# Nanobody swaps against a Vibrio fluvialis GGDEF protein

The starting design was a nanobody (VHH) modelled against a GGDEF domain-containing protein from Vibrio fluvialis, possibly just one domain of it.

Target sequence: MRISLALIDVDNFKEINDTHGHVVGDDVLERISDIILSTLRSNDKAYRYGGEEILVSLAHCSLTDATTAMERVRANIGEHVFESEDAQLSVTVSIGIAAIEKNDISYRDVIDRADQLLYKAKQSGKNVVLY

Starting nanobody: QVQLQESGGGLVQPGGSLRLSCIASGRTSDLINMGWFRQVPGKERTFVSGISVLKDKAYYVNSVKGRFTISRDRAKNTVYLQMNSLKPEDTAVYYCAAEAILEDDYYWGQGTQVTVSS

Folding the sequences together gives this model.
């Protein structure tokens, strides 16, 4: 069984809140979640992982297929024009992906690898998928 | 596979405080979130507060921010909800909930009644 996990984090989210307020920031998070869910298959799941981080499970999905799906998520979010009462803005996400491996003890091992890749994505310029 | 056991509910006057506890047992290694929902009779359960298991990052519904604090004891697999400045509208049955990766449904506790009235 092939399982891949992805961690998605909103780029520059503090700047969004500082510039547009927390109501707009909350609206952006909600719309990002909608885009993620609308892009995923019915067997894929999204979980709140942190304040601006979303964990995605991709069942029956190789690392290659997961990367393709997450690149679509990244692109769809980046192409979306987020509208509020007083602003239009563009938002990007950074994504780290890991597949389950034979020597993993639990899904926490997979999540930790995805988190390391997410950190690297944010350090390497943001708005990228690393795997 | 995961069992949740709540405690700490009761009757309290407006402005008072209560501390709810929830102990998780069983196969807890796949848990990614734990938290609290509440239910008023005739309405659906609604989210109150949650905490991510790996990051210990807390999140809250707006109506409880600043009054409720969620925390976790990793050694005891226990989650706490400190409820301060309680209001009559906080009256509900509070359910501990846990979310495991690749599972469709939440795990639920039995519920504990919190009643805020004079």
């Amino acid at each position: 069984m092939r399982i891949s996990l992805a961690l998605i984090d909103v780029d520059n989210f503090k700047e969004i809140n500082d510039t547009h307020g927390h109501v707009v920031g909350d609206d952006v998070l909600e719309r990002i979640s909608d885009i993620i869910l609308s892009t995923l298959r019915s067997n894929d799941k999204a979980y709140r992982y942190g304040g601006e981080e979303i964990l995605v499970s991709l069942a029956h999905c190789s690392l290659t297929d997961a990367t393709t799906a997450m690149e679509r998520v990244r692109a769809n979010i980046g192409e979306h024009v987020f509208e509020s009462e007083d602003a239009q803005l563009s938002v990007t996400v950074s994504i780290g992906i890991a597949a389950i491996e034979k020597n993993d003890i639990s899904y926490r091992d997979v999540i930790d690898r995805a988190d390391q890749l997410l950190y690297k994505a944010k350090q390497s310029g943001k708005n990228v998928v690393l795997y | 596979q995961v069992q949740l056991q709540e405690s700490g509910g009761g009757l309290v006057q407006p402005g008072g405080s209560l501390r709810l506890s929830c102990i998780a047992s069983g196969r807890t290694s796949d848990l990614i979130n734990m938290g609290w929902f509440r239910q008023v009779p005739g309405k659906e359960r609604t989210f109150v507060s949650g905490i991510s298991v790996l990051k210990d990052k807390a999140y809250y519904v707006n109506s409880v921010k600043g009054r409720f604090t969620i925390s976790r004891d990793r050694a005891k697999n226990t989650v706490y909800l400190q409820m301060n400045s309680l209001k009559p509208e906080d009256t509900a049955v509070y359910y501990c909930a846990a979310e495991a990766i690749l599972e469709d449904d939440y795990y639920w506790g039995q519920g504990t009644q919190v009643t805020v009235s004079s």

Numbering runs sequentially along each chain, not by an antibody scheme. All three binding loops touched the target. In CDR1, Ile32 lay against target Tyr47 and Leu55. In CDR2, Leu54 rested on target Tyr49, Arg108 and Ile111, while Lys55 formed salt bridges with target Glu53 and Asp115. In CDR3, Ile101 sat among target Leu5, Tyr47 and Tyr107, the Leu102 backbone hydrogen-bonded to target Tyr47, and Asp104 paired with target Lys45.

All structures were predicted, and every outcome came from comparing computed interfaces, not from measurement.

## The loops over target Tyr47 and Tyr49

Candidate 1, L54F with K55G, was predicted to weaken binding greatly. It could not be placed reliably on the target. Glycine cannot make the salt bridges of binder Lys55, and phenylalanine may have crowded the leucine's site, but neither swap was tested alone.

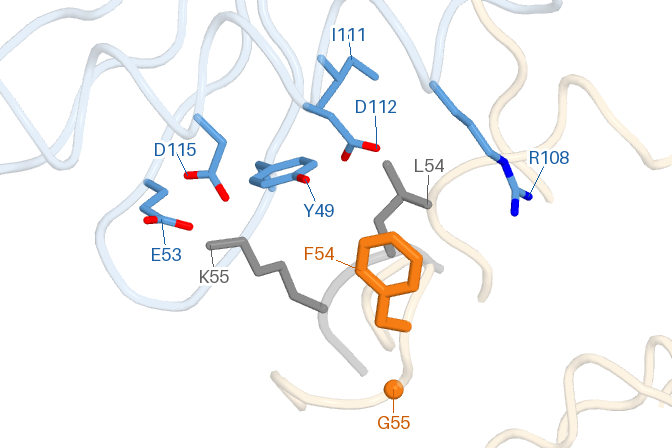
L54F and K55G laid onto the earlier pose, with old side chains gray, new ones orange and target residues blue, including Tyr49, Glu53 and Asp115. These views use one predicted model apiece and draw its polar contacts as dashes; the text goes by what most predictions agree on, which may be fewer bonds.

Candidate 2 combined S29D, L31N and I101A, and the calculation strongly disfavored it. No dependable pose emerged. Binder Ser29 had bonded to target Arg108 through its backbone, and Leu31 had only grazed that residue. Trimming binder Ile101 out of its hydrophobic site seemed the likeliest cost.

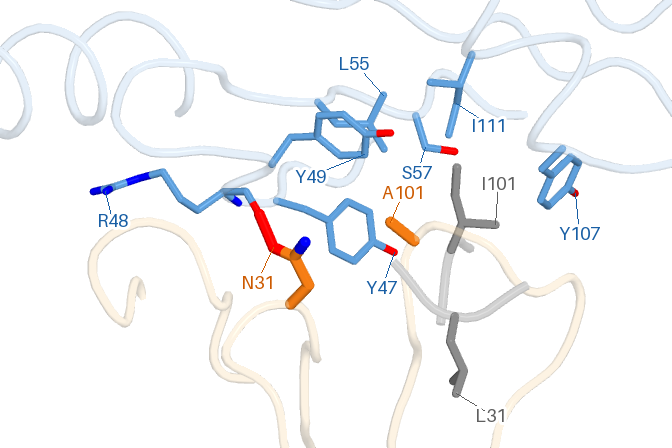
I101A and L31N, with target Tyr47, Leu55 and Tyr107.

Candidate 3, L54H with Y59W, was predicted to strengthen binding and became the best design so far. Binder His54 kept the leucine's partners, while Trp59 retained target Arg48 and also reached Gly50. A glycine leaves its backbone accessible, which may suit the broader ring. The gain came despite losses elsewhere, including the hydrogen bond from binder Ser52 to the target Tyr49 backbone.

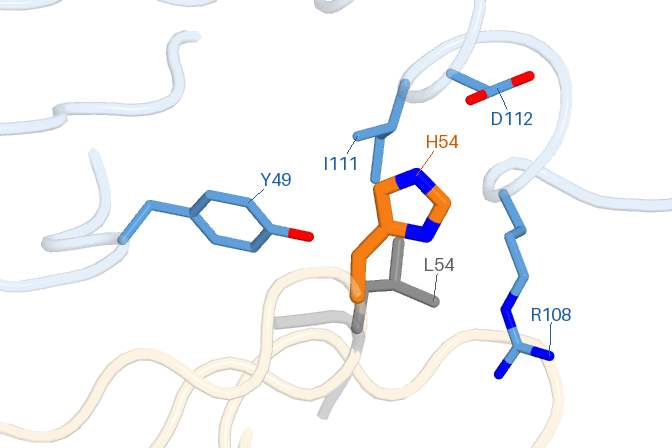
L54H among target Tyr49, Arg108, Ile111 and Asp112.

With E99W and L102W in candidate 4, predicted binding was sharply reduced. Binder Trp99 still lay on target Tyr47. Trp102 touched target Ile3 but lacked the leucine's backbone hydrogen bond to Tyr47 and its contact with Tyr107. The bulky rings may have displaced CDR3, outweighing a new hydrogen bond from binder His54 to target Asp112.

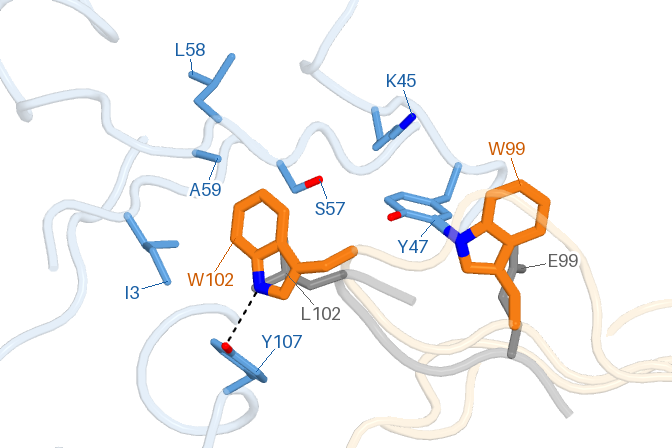
L102W and E99W, with target Ile3, Tyr47 and Tyr107.

Candidate 5 carried S52I, E103M and D104E, was predicted to be neutral, and was not kept. Binder Ile52 stayed against target Tyr49, Met103 remained marginal, and Glu104 preserved the salt bridge to target Lys45. Binder Lys55 lost target Tyr49 and Glu53 while Trp59 gained target Gly51, changes that may have offset each other.

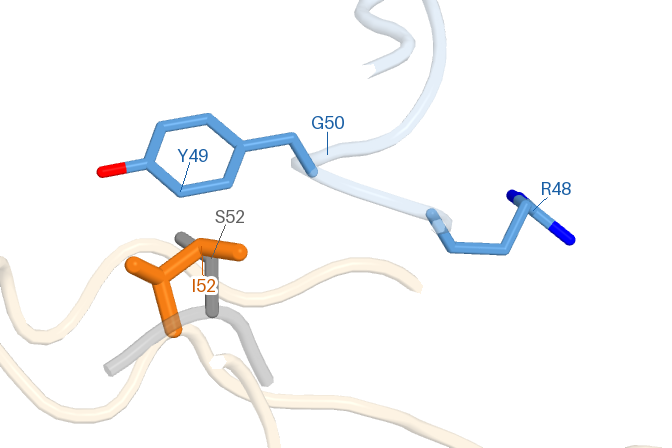
S52I beside target Arg48, Tyr49 and Gly50.

Candidate 6, E99D with I101E, was predicted to be highly deleterious. Its placement was too uncertain to read contacts from. A carboxylate at the site of binder Ile101 would have to shed water among largely nonpolar neighbors, a plausible penalty, though shortening residue 99 may also have mattered.

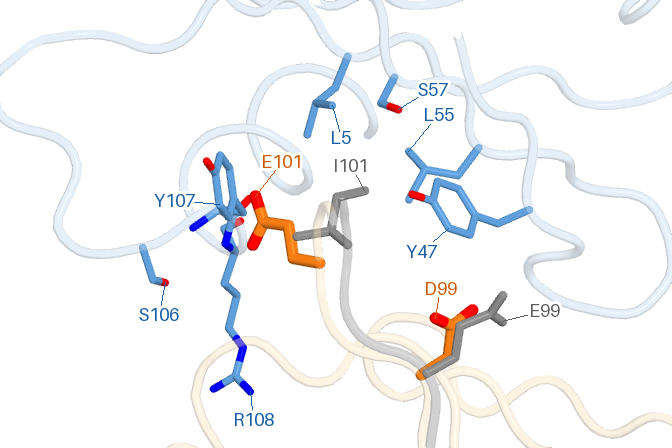
I101E and E99D laid onto the earlier pose, with target Leu5, Tyr47 and Tyr107.

Candidate 7 brought D30N, E99Q and D104G. Predicted binding improved, making it the best design so far. Binder Asn30 and Gln99 stayed on target Tyr107 and Tyr47, respectively, while Gly104 gave up the salt bridge to target Lys45. Binder Ile101 added target Ser57, and the Glu103 backbone gained a hydrogen bond to target Tyr47. Neutral amides may sit more comfortably than acids on these rings, or glycine may have let CDR3 settle.

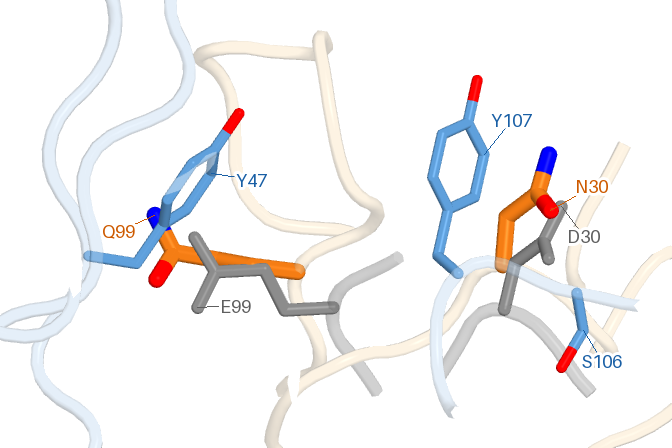
D30N and E99Q, with target Tyr47, Ser106 and Tyr107.

## Around target Tyr49 and Glu53

The calculation favored candidate 8, N33T with S52K, which became the best design so far. Binder Lys52 kept the serine's contact with target Tyr49 and added a salt bridge to Glu53, as suits a long chain with a positive tip. Binder Thr33 also leaned on that tyrosine. The asparagine's hydrogen bond to the target Arg48 backbone disappeared, but binder Gln99 now supplied one, and His54 bonded to target Tyr49. Either swap could have driven the gain.

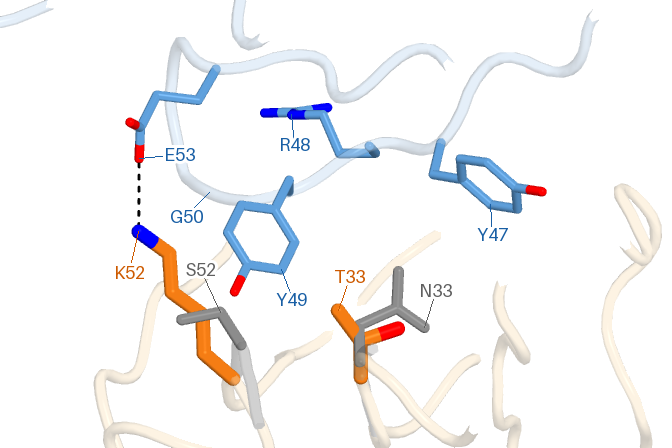
S52K and N33T, with target Arg48, Tyr49 and Glu53.

Candidate 9, K52R with G104I, was predicted to weaken binding. Binder Arg52 kept the lysine's interactions and added a hydrogen bond to the target Tyr49 backbone. Binder Ile104 met target Lys45, and binder Lys57 paired with target Glu53. These apparent gains did not explain the result.

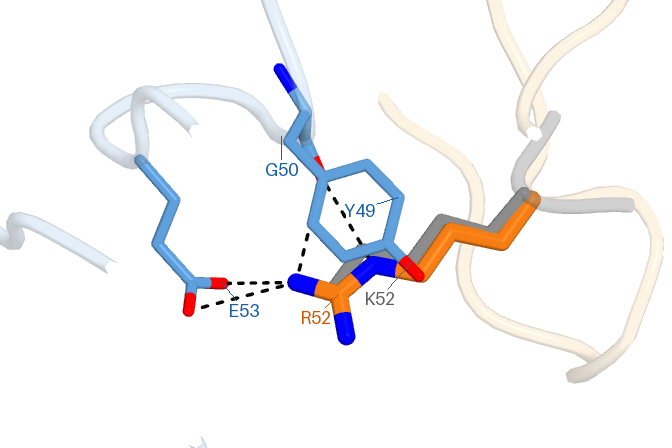
K52R beside target Tyr49, Gly50 and Glu53.

## CDR1 and CDR3 on the target's strands

Candidate 10 combined I32D, T33N and A100K, and predicted binding fell steeply. No reliable arrangement was found. Binder Ile32 and Thr33 had rested on target Tyr47 and Tyr49, with Ala100 just brushing the former. Placing charges around this aromatic surface may have been costly.

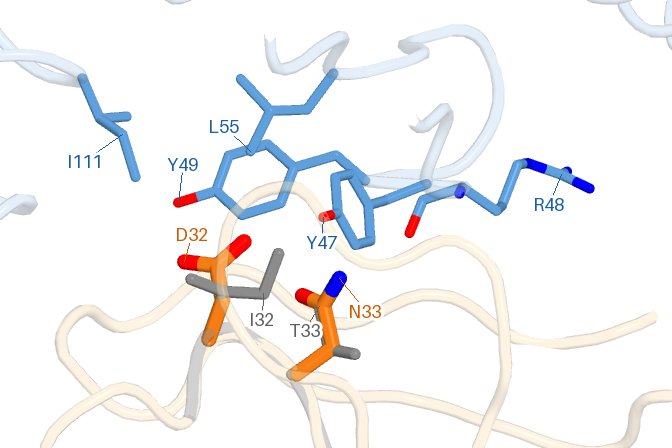
I32D and T33N laid onto the earlier pose, with target Tyr47, Tyr49 and Leu55.

I32V, Q99D and L102P, in candidate 11, were strongly disfavored by the calculation. Binder Val32 touched target Ile111 instead of Tyr47, and the shorter Asp99 lost the bond to the target Arg48 backbone. Binder residues 102 and 103 both lost their backbone bonds to target Tyr47, although residues 104 and 106 made new contacts there. Proline, rigid and lacking a backbone NH, may have shifted the loop.

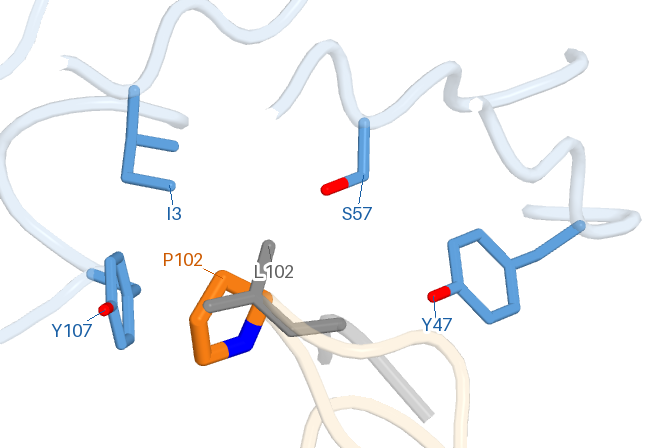
L102P among target Ile3, Tyr47, Ser57 and Tyr107.

Candidate 12, I101N with L102E, was predicted to weaken binding severely. It gave no trustworthy pose. The original side chains had covered target Ile3, Leu5, Tyr47 and Tyr107, a surface that an amide and an acid probably matched poorly.

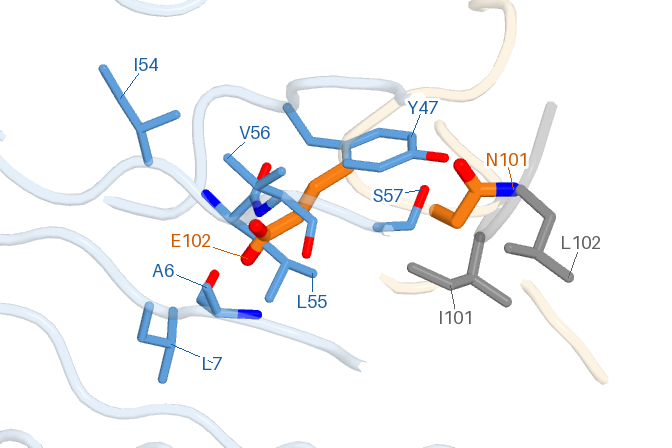
L102E and I101N laid onto the earlier pose, with target Tyr47, Leu55 and Ser57.

## From target Lys45 to Glu53

Candidate 13 restored two starting residues through W59Y and G104D, and was predicted to be deleterious. Binder Trp59 had spanned target Arg48 through Gly51, whereas Tyr59 reached only Gly50. Binder Asp104 recovered its salt bridge to target Lys45, but Gln99 lost its hydrogen bond. Those losses apparently outweighed the restored charge pair and new contacts on a target helix.

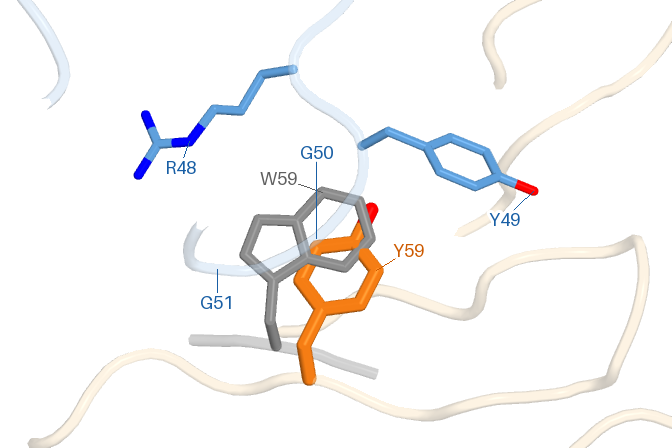
W59Y beside target Arg48, Tyr49, Gly50 and Gly51.

For candidate 14, with I101H, L102I and G104A, predicted binding was greatly reduced. The complex could not be modelled with confidence. Polar histidine may have suited the site of binder Ile101 poorly, though altered branching at 102 or lost flexibility at 104 could also have disturbed CDR3.

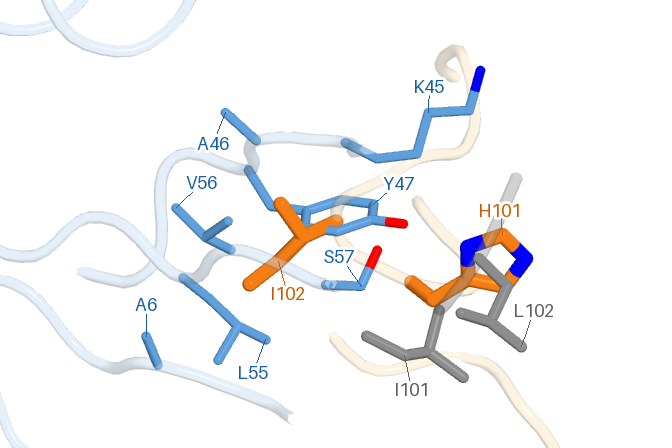
L102I and I101H laid onto the earlier pose, with target Lys45, Tyr47 and Leu55.

Candidate 15 introduced I32F, H54W and G104W, and was predicted to be strongly deleterious. Each ring found more surface: binder Phe32 added target Tyr49 and Leu55, Trp54 added target Tyr107 and Ile111, and Trp104 lay on target Asp44 and Lys45. The hydrogen bonds from binder His54 and Gln99 vanished, although the Trp54 backbone bonded to target Arg108. Extra bulk may have spoiled the polar fit.

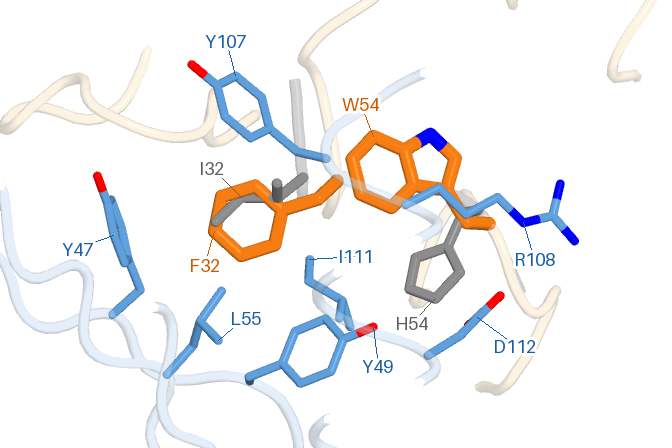
H54W and I32F, with target Tyr47, Tyr49, Arg108 and Ile111.

The calculation heavily disfavored candidate 16, T33F with Q99G. Neither new residue held a lasting contact, so the threonine's hold on target Tyr49 and the glutamine's on Tyr47 and Arg48 were gone. Binder Ile101 also left target Tyr47. New backbone hydrogen bonds from CDR3 suggested a rearranged loop that did not compensate.

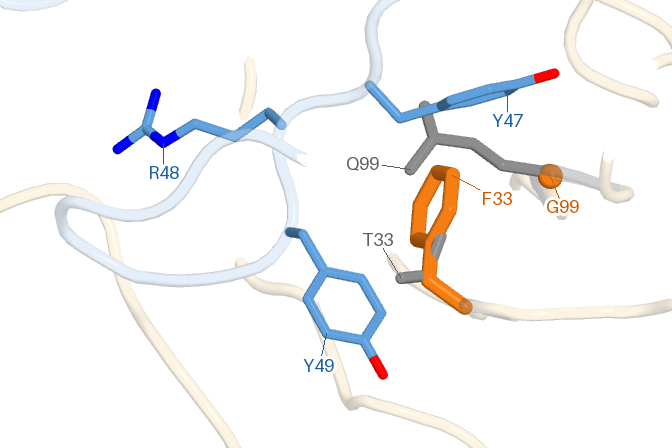
Q99G and T33F, with target Tyr47, Arg48 and Tyr49.

Candidate 17, with K52I, E103Y and G104V, was predicted to weaken binding greatly. Binder Ile52 kept target Tyr49 but could not pair with Glu53, Tyr103 lost the backbone bond to target Tyr47, and Val104 met target Lys45. Binder Thr33, Gln99 and Ile101 also lost contacts. Isoleucine at 52 had been tolerated in candidate 5, but there it displaced no salt bridge.

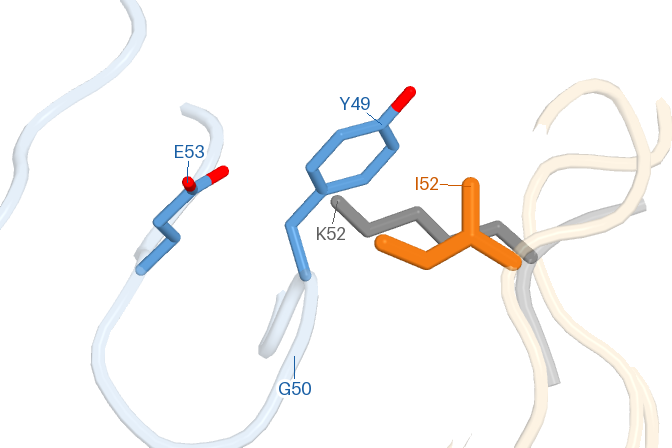
K52I beside target Tyr49, Gly50 and Glu53.

## The whole interface

Candidate 8 was the best overall, with predicted binding far better than the start. It carried D30N, N33T, S52K, L54H, Y59W, E99Q and D104G. Its confidently modelled interface also included a hydrogen bond from framework Asn62 to target His22.

Final nanobody: QVQLQESGGGLVQPGGSLRLSCIASGRTSNLITMGWFRQVPGKERTFVSGIKVHKDKAWYVNSVKGRFTISRDRAKNTVYLQMNSLKPEDTAVYYCAAQAILEGDYYWGQGTQVTVSS

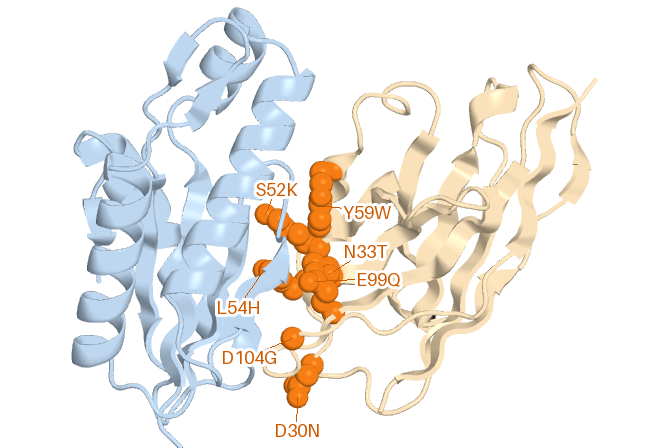
The final complex, with the target pale blue, the binder pale orange and side chains that differ from the start as orange spheres.

The predictions favored aliphatic side chains at binder positions 32, 101 and 102, covering target Tyr47 and its hydrophobic neighbors, with the CDR3 backbone hydrogen-bonded to that tyrosine. They also favored a combination of neutral amides at 30 and 99 with glycine at 104, even without the salt bridge to target Lys45.

Around target Tyr49, the preferred binder had a small threonine at 33, a hydrogen-bonding histidine at 54 and a broad tryptophan at 59, with lysines at 52 and 55 facing target Glu53 and Asp115.

The predictions argued against small or polar residues at 101, acids or proline in the hydrophobic patch, and aromatic bulk at 32, 33, 99 or 102. Because swaps always came in groups, these single-position preferences remained inferences, and added contacts alone did not reliably improve predicted binding.